Reshaping a minibinder against Thermus thermophilus octanoyltransferase

The starting design was a 66-residue minibinder that sat with one strand and one helix against octanoyltransferase from Thermus thermophilus. All structures here were computed, and every binding outcome was a prediction drawn from a modeled interface, with nothing measured.

Target sequence: MEFLVEDLGLVPYGEAWAYQKRVHREVVAGNRPPTLLLLEHPRVITLGRKATGENLLFPESWYRENGFELYWVERGGDVTYHGPGQLVGYPIFPVGREVRRFLRQIEEAIVRVAAGYGISAYPTPGYAGVWVGEDKLCAIGVAVKEGVSFHGFALNVNTDLNDFTVIVPCGLKGKGVTSLEKLLGRKVPMEEAKARVVAAFAEVFGLRPVEGSVHEA

Starting binder: MVTLEDVEKLDVEVIEQLGEHSFIIRPIDPEDEDKILEQLVELAGDEFEMFVQHLSEGVYHIAYSN

The binder's third strand paired with a target strand, its Met50 and Val52 making backbone hydrogen bonds to target Val144 and Val142. Binder Val52 also rested against Val99 and Leu103 of a target helix. The binder's second helix set Leu37 and Val41 against target Val99, while its acidic side chains formed salt bridges with target Arg97, Arg100 and Arg104. Each variant was made from the working design, the best so far, and compared with it. Swaps always refer to binder residues.

For Asp34Glu, in the second helix, predicted binding was steady. Aspartate had formed salt bridges with target Arg100 and Arg104, whereas the longer glutamate simply lay against Arg100. Other contacts came and went, and the swap was not kept.

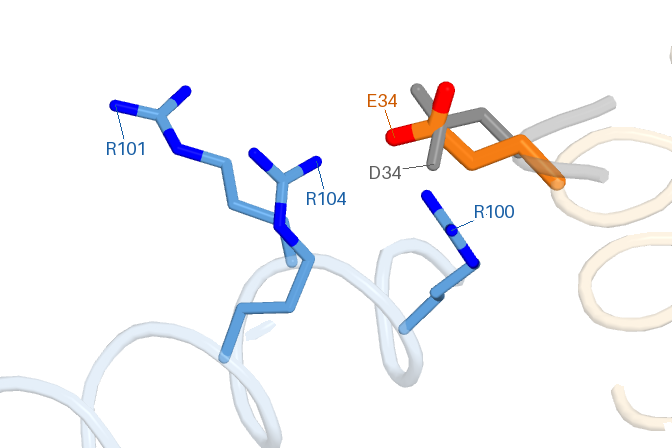
Asp34Glu is shown with the old side chain in gray, the new one in orange, and target Arg100, Arg101 and Arg104 in blue. Only one of the repeated predictions is pictured each time, with dashes for its possible hydrogen bonds; some don't hold up in repeat predictions, and the text doesn't count them.

Had Met50Asn been adopted, the target would have been held more weakly, by prediction. Asparagine touched target Ala143 and hydrogen-bonded to the backbone of Val144, but methionine's backbone-to-backbone bond there was lost and the binder shifted. Asparagine tends to suit strands poorly, which may have disturbed the pairing.

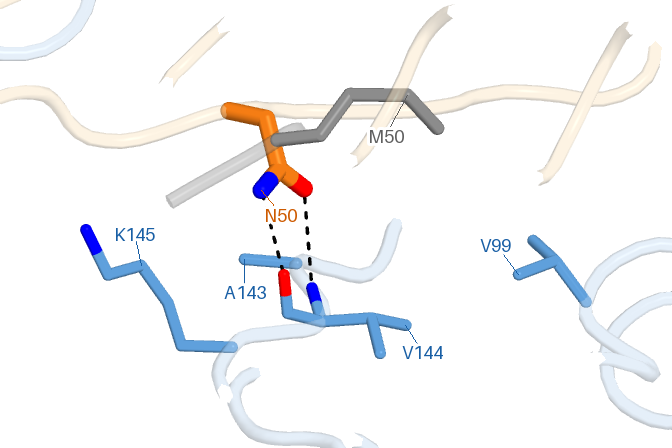
Met50Asn is shown with target Val99, Ala143, Val144 and Lys145.

The Glu33Asp+Asp34Glu form was predicted to grip the target about as tightly, and was set aside. Binder position 33 kept its salt bridge to target Arg100, while position 34 still bridged to Arg104 but only touched Arg100. The flexible arginines apparently accommodated acids of either length.

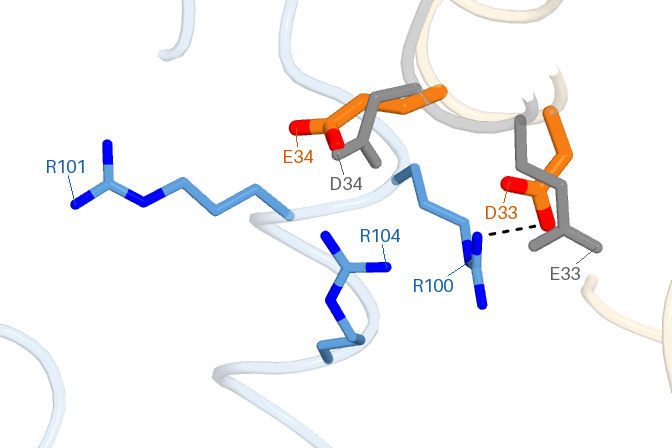
Glu33Asp+Asp34Glu is shown with target Arg100, Arg101 and Arg104.

For Glu49Tyr, on the third strand, computed binding stayed level. Tyrosine retained glutamate's contacts with target Lys145 and Phe150, reached Ala143 and hydrogen-bonded to the backbone of Arg75. Binder Asp34 lost its bridge to target Arg104, possibly offsetting the ring's wider reach, and the swap was dropped.

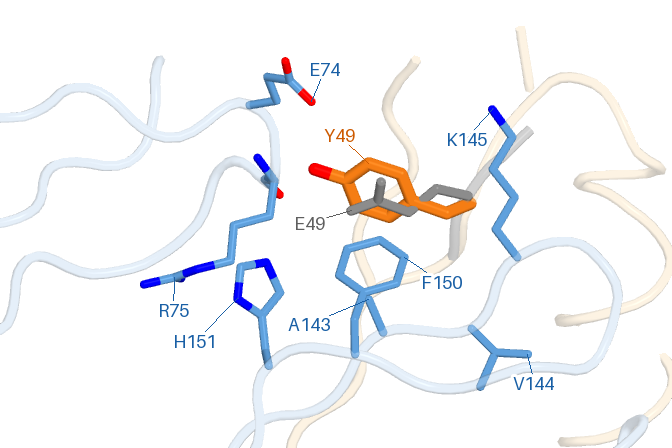
Glu49Tyr is shown with target Arg75, Ala143, Lys145 and Phe150.

With Ser65Asp, on the fourth strand, the target was expected to be held about equally tightly. Serine had only grazed target Arg75, while aspartate formed salt bridges with it and Arg49. The new charge also lay near target Glu74, where repulsion may have canceled the gain. The working design stood.

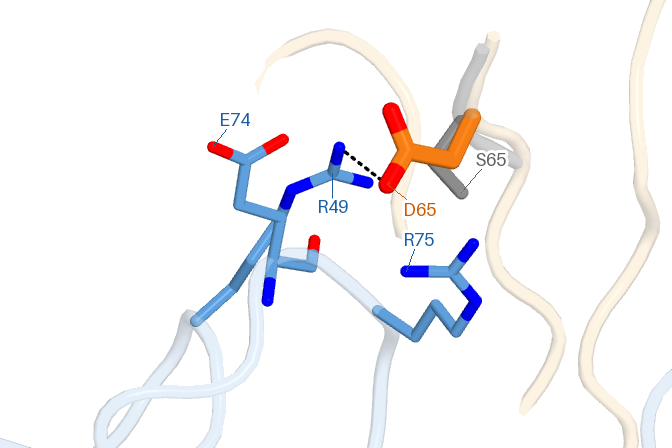
Ser65Asp is shown with target Arg49, Glu74 and Arg75.

The Phe51Trp form gripped about as tightly in the model. On the third strand, phenylalanine had covered target Gly141, Val142 and Ala143, and the larger indole traded Ala143 for Arg75 and His151. That spread brought no clear advantage, and the variant was passed over.

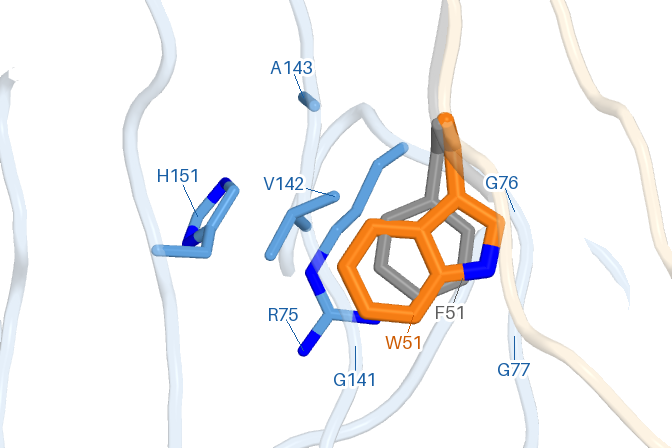
Phe51Trp is shown with target Arg75, Gly141, Val142, Ala143 and His151.

For Asp46His+Ser56Lys, predicted binding was essentially unchanged. Either residue at binder loop position 46 only brushed target Lys145 and Glu146, and lysine lay against target Gly126 as serine had. The altered charges seemed to find no partner, and neither swap was retained.

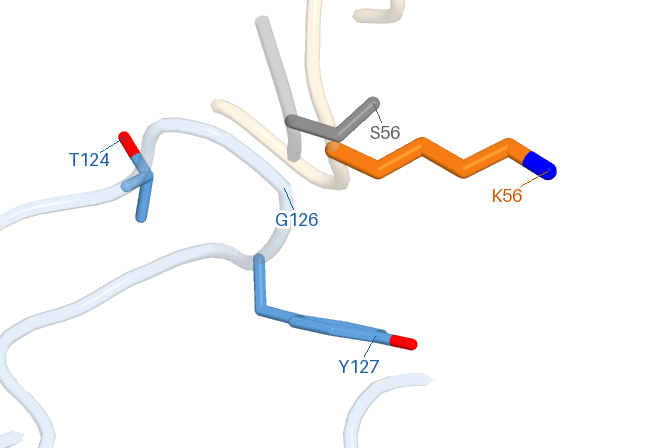
Ser56Lys is shown with target Thr124, Gly126 and Tyr127.

Had Val52Lys been adopted, the predicted hold on the target would have been far weaker. Valine had nestled against target Val99 and Leu103 while pairing with Val142, but the lysine variant could not be placed reliably. The likely cause was the cost of burying a long, charged side chain in a nonpolar patch.

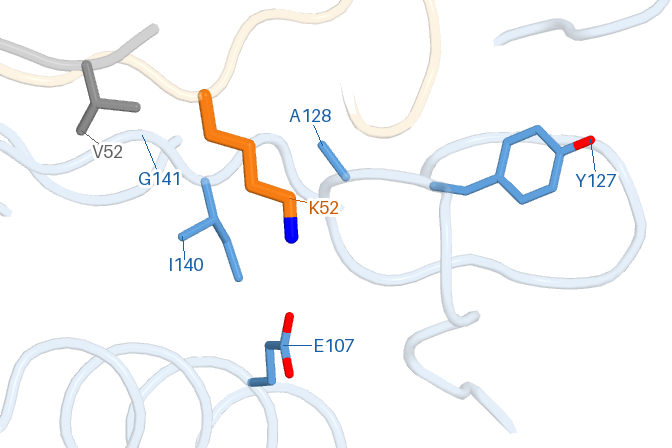
Val52Lys is shown with the old binder laid onto the new pose, alongside target Glu107, Tyr127, Ala128, Ile140 and Gly141.

The Val52Tyr+Glu57Asp form was computed to grip far less tightly, and was discarded. Tyrosine kept valine's contacts with target Leu103 and Val142 but lost Val99. In a binder loop, Asp57 hydrogen-bonded to target Tyr127, whereas glutamate had lacked a steady partner. The binder shifted, and its Glu33 and Asp34 lost their bridges to target Arg100. Crowding by the ring was a plausible cause, though neither swap was tried alone.

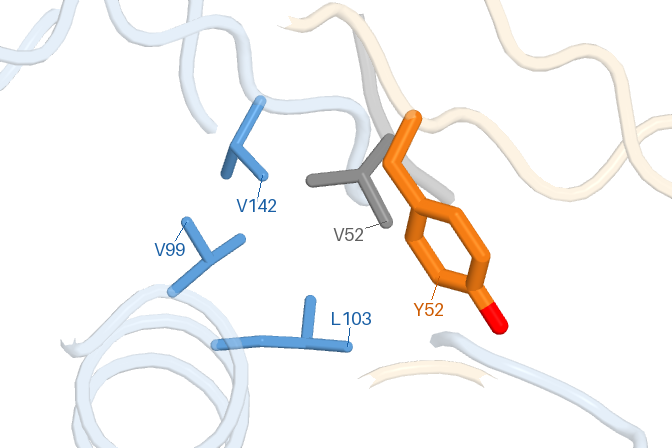
Val52Tyr is shown with target Val99, Leu103 and Val142.

For Leu55Tyr, on the third strand, modeled binding held steady. Leucine's backbone had bonded to target Tyr127 and Ala128, while tyrosine instead hydrogen-bonded to Asp78 and touched Gly171. Salt bridges from the binder's helix also rearranged, suggesting an even exchange overall, and the swap was left out.

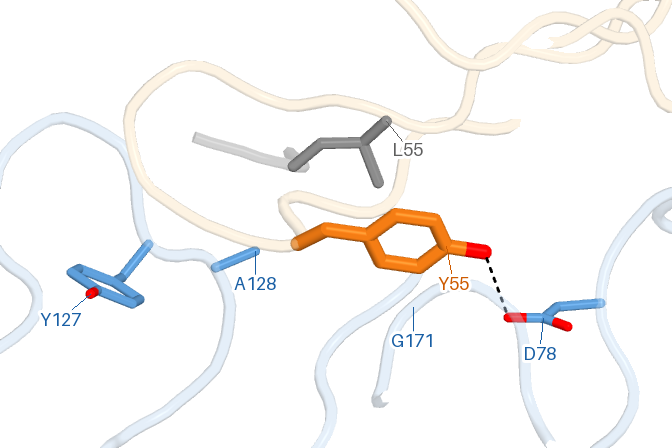
Leu55Tyr is shown with target Asp78, Tyr127, Ala128 and Gly171.

With Glu33Trp in place, the target was predicted to be held about as firmly. Glutamate's salt bridge to target Arg100 vanished, and tryptophan only skimmed Gly126 and Ala128. The binder shifted and its Glu16 paired with target Lys50, perhaps in compensation. The starting sequence remained the working design.

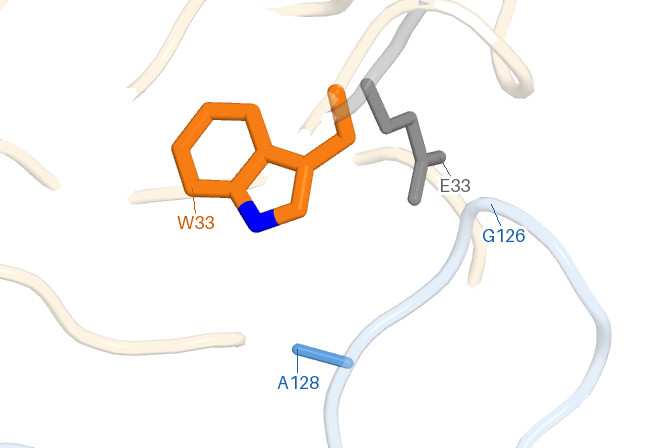
Glu33Trp is shown with the old binder laid onto the new pose, alongside target Gly126 and Ala128.

The His54Arg form was predicted to grip the target more tightly, and became the working design. From the third strand, histidine had hydrogen-bonded to Glu107 on the target helix. Arginine made a salt bridge there and also lay along target Arg104. The charge pairing and added packing presumably outweighed repulsion between the arginines.

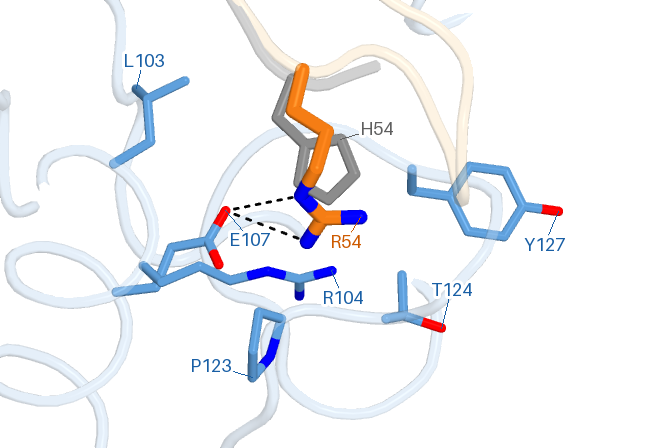
His54Arg is shown with target Leu103, Arg104, Glu107 and Thr124.

For Phe51Trp+Leu55Val, computed binding was slightly higher, and both swaps were carried forward with Arg54. In this background phenylalanine already touched target Arg75, Gly76, Gly141 and Val142, and tryptophan added Gly77 and His151. Valine kept leucine's backbone bonds to target Tyr127 and Ala128. Broader ring packing or valine's preference for strands may have helped, but neither could take the credit, since tryptophan alone had been neutral earlier and valine was never tried alone.

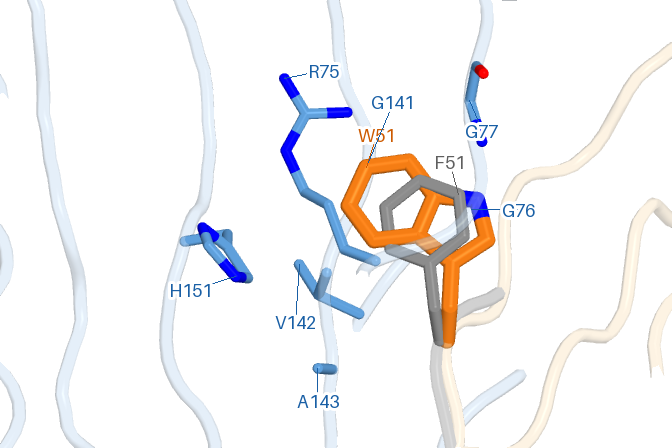
Phe51Trp is shown with target Arg75, Gly76, Gly77, Gly141, Val142 and His151.

Had Met50Leu been adopted, the modeled hold would have been about equally tight. Leucine preserved methionine's backbone pairing with target Val144, which asparagine had not, suggesting that either nonpolar residue supported the strand. Methionine stayed.

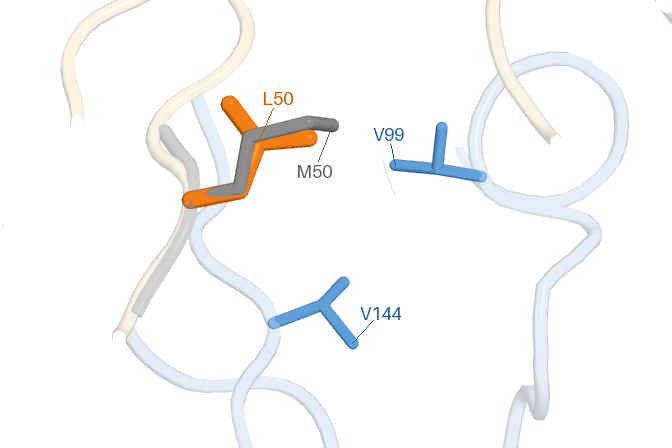
Met50Leu is shown with target Val99 and Val144.

The Trp51Arg+Val52Asp form was expected to grip far less tightly, and was rejected. Tryptophan had spread between target Arg75 and His151, and valine had met Val99 and Leu103, but the charged pair gave no trustworthy placement. This echoed Val52Lys, although the loss could not be assigned to either swap.

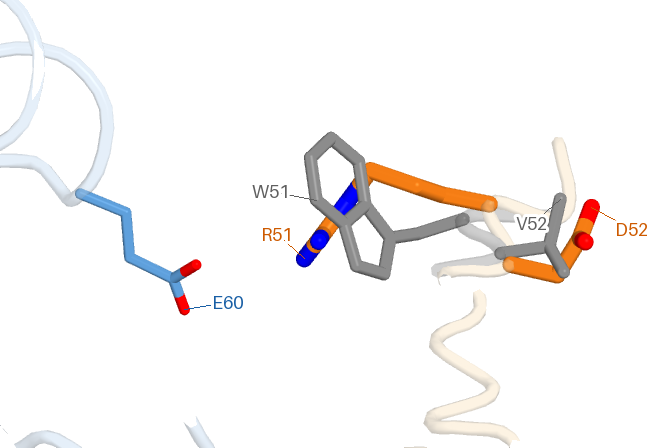
Trp51Arg+Val52Asp is shown with the old binder laid onto the new pose, alongside target Glu60.

For Arg54Ile, predicted binding was higher, and the swap was kept. Isoleucine gave up the salt bridge to target Glu107 and settled against Leu103, Arg104 and Thr124. Since arginine had surpassed histidine and isoleucine surpassed arginine, packing at this site probably mattered more than a polar link to Glu107. Isoleucine also suits strands and brought no positive charge near Arg104.

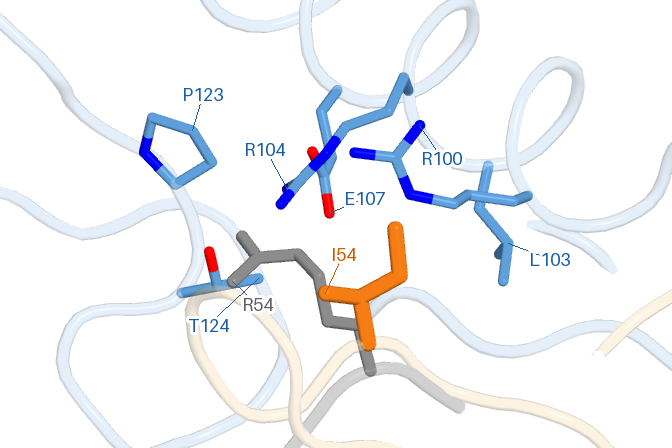
Arg54Ile is shown with target Leu103, Arg104, Glu107 and Thr124.

The best design overall carried Phe51Trp+His54Ile+Leu55Val. It was predicted to bind far better than the start, and its interface was modeled with confidence.

Final binder: MVTLEDVEKLDVEVIEQLGEHSFIIRPIDPEDEDKILEQLVELAGDEFEMWVQIVSEGVYHIAYSN

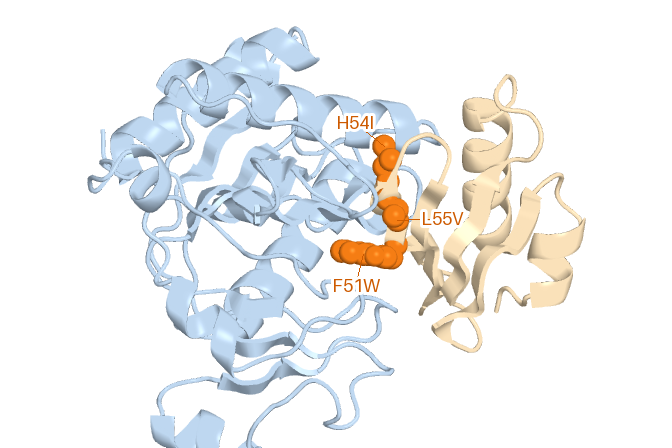
The whole final complex is shown with the target in pale blue, the binder in pale orange, and the Phe51Trp+His54Ile+Leu55Val side chains as orange spheres.

The predictions favored a binder anchored by its third strand, with backbone bonds from positions 50, 52 and 55 to target Val144, Val142 and the loop around Tyr127. Binder position 52 did best with compact, nonpolar valine against target Val99 and Leu103, and position 54 with branched, nonpolar isoleucine against Leu103, Arg104 and Thr124. Methionine or leucine suited position 50, and an aromatic ring suited 51, with a slight edge for tryptophan together with valine at 55.

On the binder's second helix, the favored design kept nonpolar Leu37 and Val41 against target Val99, and acids facing target Arg97 and Arg100, although individual salt bridges appeared replaceable. Extra contacts at binder positions 49 and 65 brought no clear predicted gain. The predictions argued against asparagine at 50 and, most strongly, against variants that put a charge or a bulky ring at 52.